# Reading a Binding Surface Around an Exposed Tyrosine

A tyrosine on a β-strand gives this site its character: a broad aromatic ring that also carries a polar hydroxyl, so a partner can both pack against it and hydrogen-bond to it. It belongs to the DUF551 domain-containing protein from Escherichia coli. Around it lie two tryptophans, several aliphatic side chains and a loop rich in proline.

Target: MRNYPVIPDGWISCSERMPAQDDWILIYSKHGEYMAGLVQEEYVELSDGTLSWLGNALFWMPLPEPPQEAK

The binder is an 80-residue helical minibinder.

Starting design: SAEEEVERIISRFSPADARYLRKIFRVARSLAEEGNYEALRAIQRMARKMDDEEIGRAILRIIIIVLREAKEKEEAEAGG

The structures here are computed, and so are the outcomes: any effect on binding described below is a prediction, not a laboratory measurement.

The tyrosine is the target's Tyr34. In the starting design, binder helix 3 and the loop before it cover Tyr34, while binder helix 2 runs along the target's proline loop, Leu63 to Pro67. Each mutant is compared with the best design so far, called the reference.

## The corner around Tyr34

The first mutant combines E34L, N36W and A42Q. In the reference, the binder's Asn36 sits in the loop between helices 2 and 3, where it packs against the target's Tyr34 and hydrogen-bonds to it. Glu34, near the end of helix 2, only grazes the target's Pro8 and Asp9, and Ala42 on helix 3 rests on Tyr34 and Met35. This mutant is a far poorer predicted binder, and the reference stays. The model finds no placement reliable enough to read new contacts from. One possible reason is size, since tryptophan and glutamine are much bulkier than the asparagine and alanine they replace.

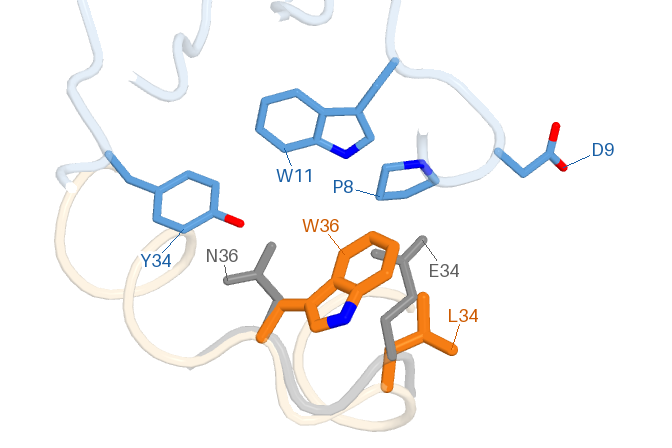
N36W and E34L on the binder, laid onto the reference pose, with the target's Pro8, Asp9, Trp11 and Tyr34; the old side chains are gray, the new ones orange and the target's residues blue. Dashes in these pictures mark polar contacts in a single prediction; only those that persist from model to model count as bonds in the text.

## The proline loop

The next mutant carries A16D, Y20Q and I43V. The binder's Tyr20, on helix 2, lies across the target's Pro64, Glu65, Pro66 and Pro67. Ala16, one turn earlier, has a slight contact with Pro67, and Ile43 on helix 3 packs against Leu26. By the score this mutant is far inferior, so none of its edits is kept. Its pose is too uncertain to show what replaces the old contacts. Glutamine has no aromatic ring to lay against the prolines, which may contribute, though three changes share the result.

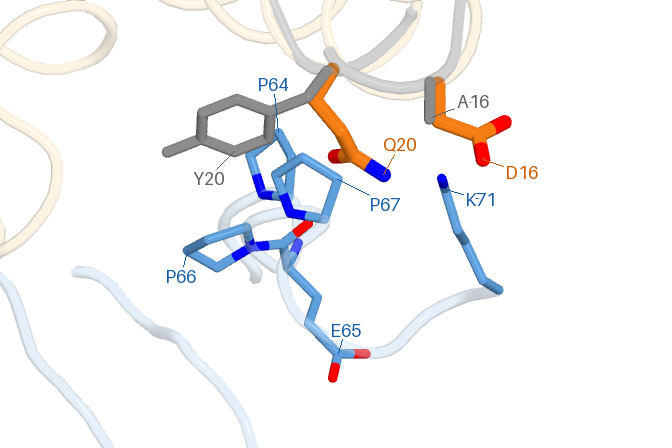
Y20Q and A16D on the binder, laid onto the reference pose, near the target's Pro64, Glu65, Pro66, Pro67 and Lys71.

A third mutant returns to the same region with D17E, Y20K and I43M. The binder's Asp17 packs on the target's Pro67 beside Tyr20, which still spans the loop from Pro64 to Pro67, and Ile43 still meets Leu26. Again the predicted binding is far poorer and the reference is unchanged. No trustworthy arrangement emerges for any of the three new side chains. Lysine, like glutamine, lacks the ring of tyrosine, so the same inference fits, but it remains untested on its own.

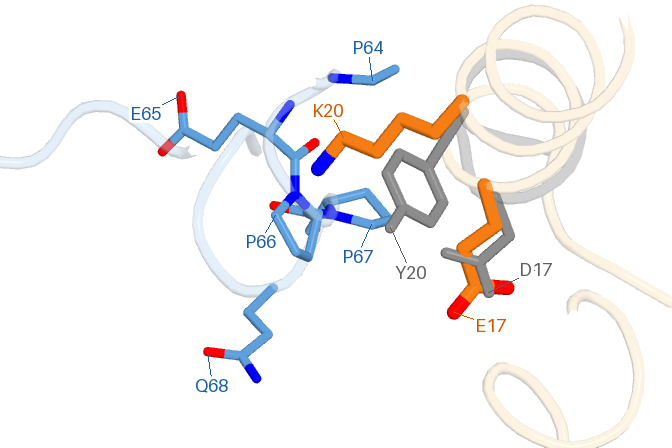
Y20K and D17E on the binder, laid onto the reference pose, near the target's Pro64, Glu65, Pro66, Pro67 and Gln68.

## Met46 and the middle of helix 2

M46V and D51S come together in the fourth mutant. The binder's Met46, on helix 3, packs against the target's Trp24 and Ala36, and its backbone hydrogen-bonds to Ser47. Asp51, in the loop after that helix, has no lasting contact with the target. The pair makes a far poorer predicted binder, and the reference holds. The new contacts cannot be read with confidence. Valine is shorter than methionine and probably reaches less of Trp24, which makes M46V the likelier source of the loss without proving it.

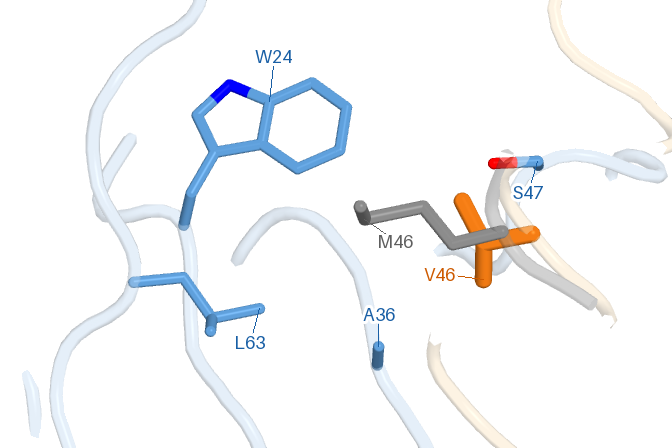
M46V on the binder, laid onto the reference pose, facing the target's Trp24, Ala36, Ser47 and Leu63.

The fifth mutant has I24A, V27I and K49H. On binder helix 2, Ile24 packs on the target's Pro64 and Val27 on Met61; at the far end of helix 3, Lys49 packs on Ser47. This combination is far inferior by the score and is set aside. The model cannot settle on a pose for it. Alanine offers Pro64 much less hydrophobic surface than isoleucine does, a plausible part of the cost, but the trial does not separate the three replacements.

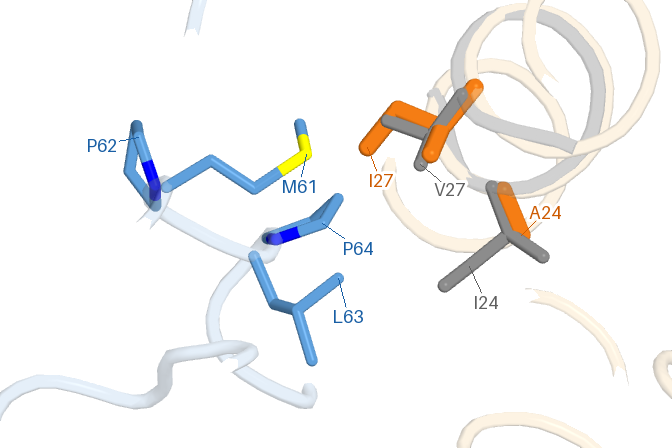
V27I and I24A on the binder, laid onto the reference pose, near the target's Met61, Pro62, Leu63 and Pro64.

## The two ends of helix 3

E38G and D51K make up the next mutant. The binder's Glu38, at the start of helix 3, packs on the target's Tyr34, while Asp51 beyond the helix's other end touches nothing steadily. This mutant is a better predicted binder and becomes the new reference, with both edits carried forward. Gly38 now only brushes Tyr34, and Lys51 makes no steady contact either. The contacts therefore do not explain the gain: the one visible change is a loss.

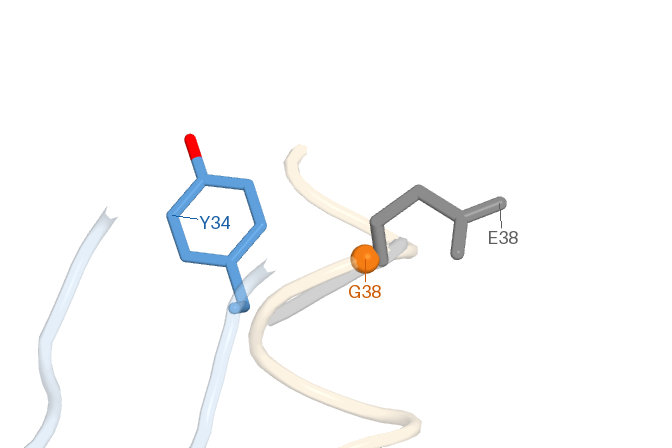
E38G on the binder beside the target's Tyr34.

Onto that reference go E34Q, K49H and D52S. The binder's Glu34 has no steady partner at this stage, Lys49 packs on the target's Ser47, and Asp52 makes no lasting contact. The result is superior by the score, and all three replacements join the reference. Gln34 lightly touches Pro8, His49 packs on both Ser47 and Asp48, and Ser52 packs on Ala70. These small additions may account for the improvement, but the credit belongs to the set. K49H also appeared in the poor fifth mutant, so its value seems to depend on its company.

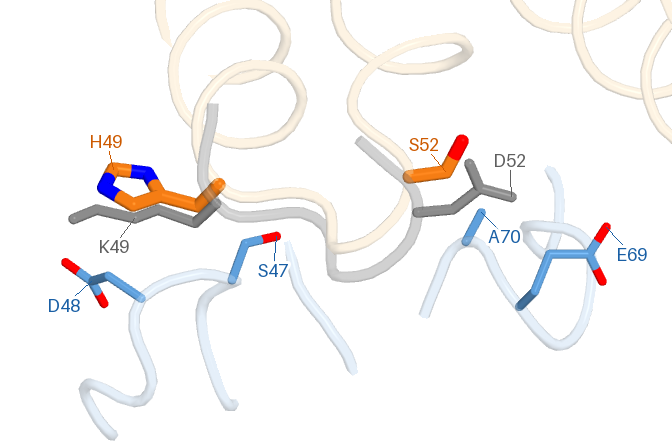
K49H and D52S on the binder, with the target's Ser47, Asp48, Glu69 and Ala70.

## Across helix 2 and the connecting loop

The eighth mutant brings Y20F, V27L and N36Q. The binder's Tyr20 still covers the target's Pro64 to Pro67, Val27 makes slight contact with Met61, Leu63 and Pro64, and Asn36 both packs on Tyr34 and hydrogen-bonds to it. Predicted binding turns out far poorer, and the reference remains. Yet Phe20 packs on the same four residues, and Leu27 packs firmly on Met61. Gln36 keeps the hydrogen bond to Tyr34 but packs on Pro8 instead of on the tyrosine. That shift may matter, though the contacts hardly account for so large a drop.

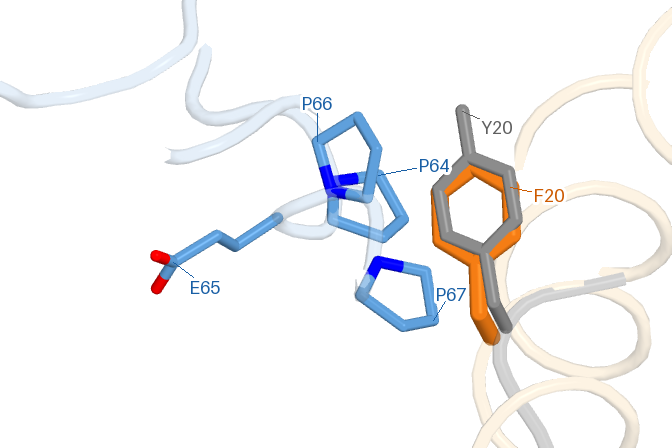
Y20F on the binder across the target's Pro64, Glu65, Pro66 and Pro67.

Next come S30L, N36E and I55V. The binder's Ser30, on helix 2, has no steady contact; Asn36 holds Tyr34 as before; and Ile55, on helix 4, packs on the target's Pro67. This mutant is a better predicted binder, so all three edits enter the reference. Leu30 slightly touches Asp9 and Met61, Glu36 keeps both the packing and the hydrogen bond to Tyr34, and Val55 loses its contact with Pro67. The binder's Leu31, itself unedited, now packs on Trp11, Leu26 and Met61. That added hydrophobic contact is a reasonable explanation for the gain, though no single replacement can claim it.

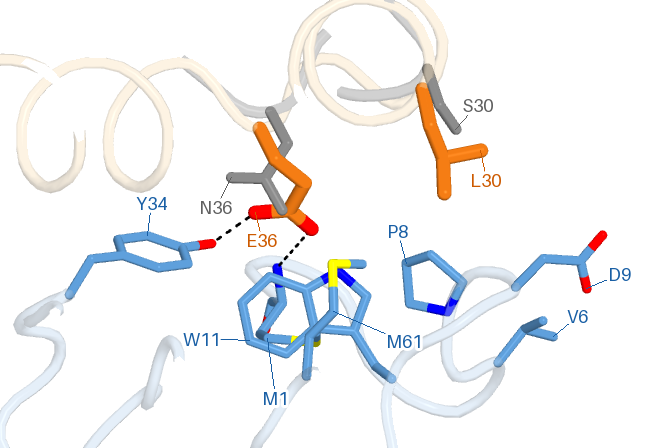
N36E and S30L on the binder, with the target's Met1, Val6, Pro8, Asp9, Trp11, Tyr34 and Met61.

## Trp24, Ala36 and the strand beside them

K23E and M46S form the following mutant. The binder's Lys23 packs on the target's Pro64 from helix 2, and Met46 covers Trp24 and Ala36 from helix 3. The mutant is a poorer predicted binder, by a plain margin rather than a large one, and the reference stays. Glu23 still packs on Pro64, and the binder's Val27 now does too. Ser46 hydrogen-bonds to Ser47, through its backbone and once more besides, but no longer packs on Trp24 or Ala36. A short polar side chain is probably a weak substitute for methionine here, though K23E may share the blame.

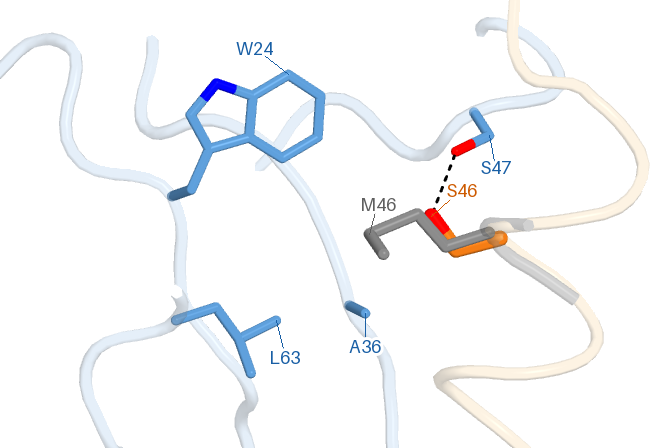
M46S on the binder, facing the target's Trp24, Ala36, Ser47 and Leu63.

The eleventh mutant pairs D17H with A42G. The binder's Asp17 now only skims the target's Pro67, and Ala42 packs on Tyr34 and Met35. By the score the mutant is far inferior, and neither edit is kept. His17 packs more fully on Pro67, but Gly42 has only light contact with Tyr34 and Ala36. Elsewhere, the binder's Leu31 loses Leu26 and Met61, and Gln34 loses a hydrogen bond to Trp11. Glycine has no side chain to pack with, so A42G is the likelier culprit, as an inference.

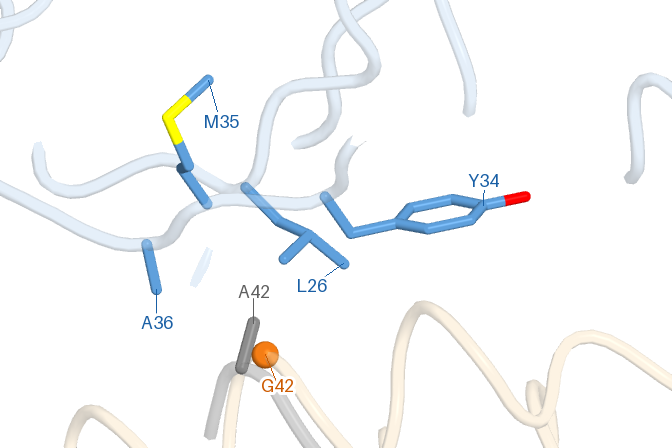
A42G on the binder, with the target's Leu26, Tyr34, Met35 and Ala36.

## Ala39, between Trp11, Leu26 and Tyr34

A39E and I43A are tried together. In the reference, the binder's Ala39 packs on the target's Trp11, Leu26 and Tyr34, and Ile43, one turn along helix 3, packs on Leu26. This is a far poorer predicted binder, and the reference does not move. Its pose is not dependable enough to give new contacts. A charged glutamate is likely to be unwelcome among such largely hydrophobic neighbors, and the smaller Ala43 would offer Leu26 less to pack on.

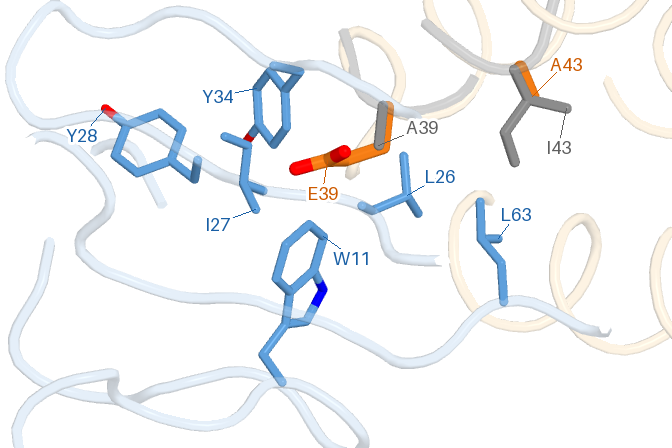
A39E and I43A on the binder, laid onto the reference pose, with the target's Trp11, Leu26, Ile27, Tyr28, Tyr34 and Leu63.

Another mutant at this spot holds E36D and A39V. The binder's Glu36 packs on Tyr34 and hydrogen-bonds to it, and Ala39 keeps its three neighbors, Trp11, Leu26 and Tyr34. It too falls far below the reference in predicted binding and is not adopted. The model offers no firm view of either new side chain. Aspartate keeps the charge of glutamate but is shorter, while valine is bulkier than alanine; either difference could matter.

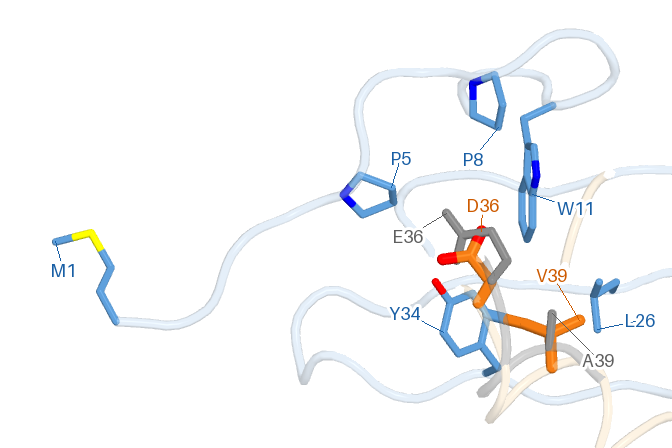
A39V and E36D on the binder, with the target's Met1, Pro5, Pro8, Trp11, Leu26 and Tyr34.

A16E, E36S and A39P come next. The binder's Ala16 lightly touches the target's Pro67, while Glu36 and Ala39 hold the contacts just described. The set is far inferior by the score, leaving the reference in place. Glu16 gains packing on Pro67 and a side-chain hydrogen bond to the backbone of Gln68. Pro39 still packs on Trp11, Leu26 and Tyr34, but Ser36 has no steady contact, and Leu31 loses all three of its partners. Serine is probably too short to replace glutamate at Tyr34.

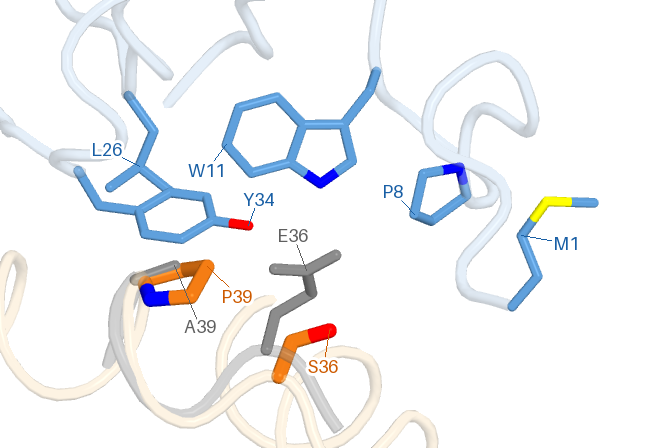
A39P and E36S on the binder, with the target's Met1, Pro8, Trp11, Leu26 and Tyr34.

## Helix 2 and helix 3 together

The fifteenth mutant contains Y20R, L30H and G38L. The binder's Tyr20 packs along the target's Pro64 to Pro67, Leu30 lightly touches Asp9 and Met61, and Gly38 grazes Tyr34. Predicted binding is far poorer, and the reference is retained. Where the new side chains settle is unclear. Arginine brings charge but no aromatic ring, which may suit the prolines badly; the other two edits could contribute as well.

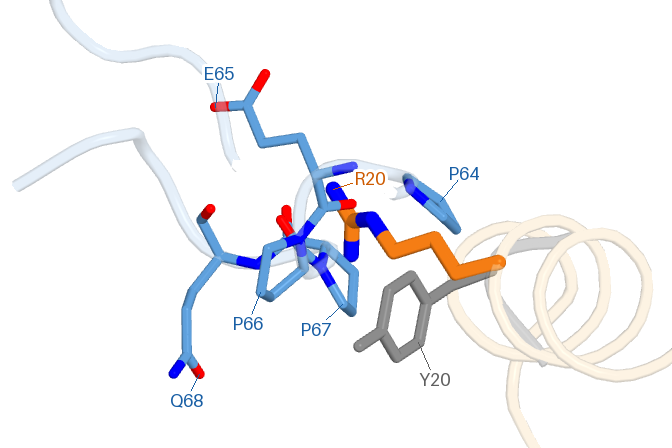
Y20R on the binder, laid onto the reference pose, near the target's Pro64, Glu65, Pro66, Pro67 and Gln68.

A16I and A39L follow. The binder's Ala16 has its slight contact with Pro67, and Ala39 packs on Trp11, Leu26 and Tyr34. The mutant is a far poorer predicted binder and is dropped. Ile16 touches Pro67 as lightly as before, and Leu39 packs on the same three residues as alanine did. What disappears is the packing of the binder's Leu31 on Trp11, Leu26 and Met61. The larger Leu39 may be crowding it out.

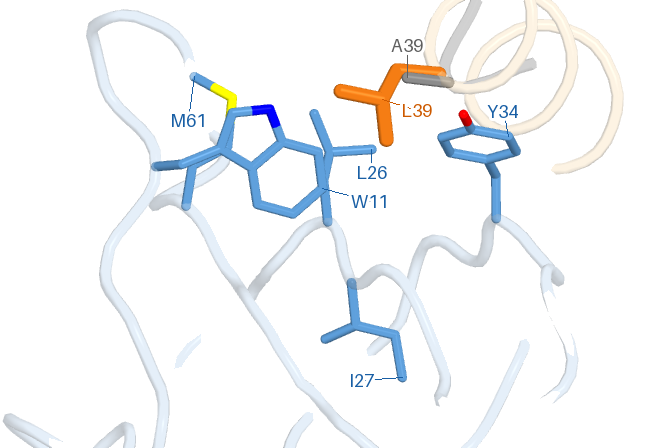
A39L on the binder, with the target's Trp11, Leu26, Ile27, Tyr34 and Met61.

The seventeenth mutant joins D17R and M50E. The binder's Asp17 barely reaches the target's Pro67, and Met50, in the loop after helix 3, barely reaches Pro66. By the score it is about level with the reference, which is kept. Arg17 packs on Glu69 and forms a salt bridge with it, as opposite charges can, while Glu50 has no steady contact. The new attraction may be offset by what is lost, but the trial cannot show this.

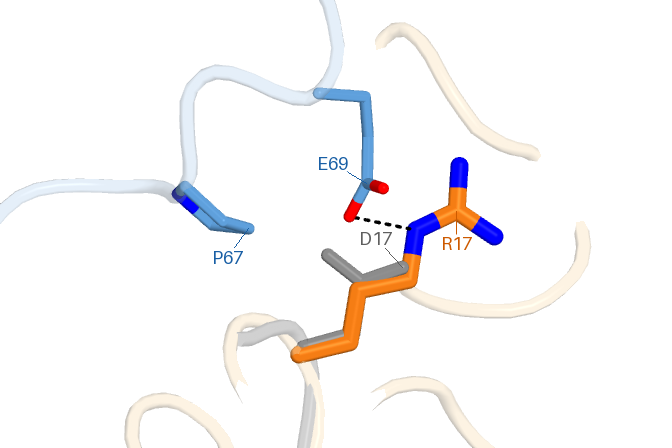
D17R on the binder, with the target's Pro67 and Glu69.

## The best design

The best design is the ninth mutant. It carries E34Q, E38G, K49H, D51K and D52S together with S30L, N36E and I55V, and it is a far better predicted binder than the starting design.

Best design: SAEEEVERIISRFSPADARYLRKIFRVARLLAEQGEYGALRAIQRMARHMKSEEVGRAILRIIIIVLREAKEKEEAEAGG

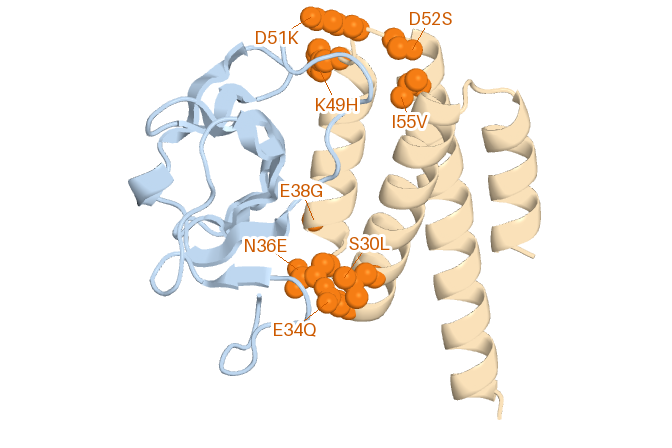
The whole complex, with the target in pale blue, the binder in pale orange and the side chains that differ from the starting design as orange spheres.

## What this target wants from a binder

The predictions favor a compact hydrophobic core from binder helices 2 and 3. Position 39 seems to want something as small as alanine: glutamate, valine, proline and leucine all appear in far poorer mutants, even when the direct contacts survive. That leaves room for Leu31 to pack on the target's Trp11, Leu26 and Met61. Alanine also looks best at 42, where both glutamine and glycine accompany large losses, and isoleucine at 43, where valine, methionine and alanine do.

At position 46, a long hydrophobic side chain such as methionine suits Trp24 and Ala36; valine and serine both come with losses. Against the proline loop, Tyr20 is the safest choice. Glutamine, lysine and arginine all occur in far poorer sets, and so does phenylalanine, despite keeping the contacts. Ile24 beside it is best left large and hydrophobic.

Facing Tyr34, position 36 favors a side chain that both packs and hydrogen-bonds. Asparagine and glutamate do so, whereas tryptophan, glutamine, aspartate and serine all sit in far poorer mutants. Arg45, never varied here, adds a side-chain hydrogen bond to the backbone of Tyr34. At the edges, Gln34 and His49 belong to the best design, and position 17 tolerates arginine, at least alongside M50E.

Most of these edits were tested in company, so each preference is a lead, not a rule. What the predictions most clearly advise against is adding bulk or charge at Ala39, or trimming the side chains that cover Trp24 and the proline loop.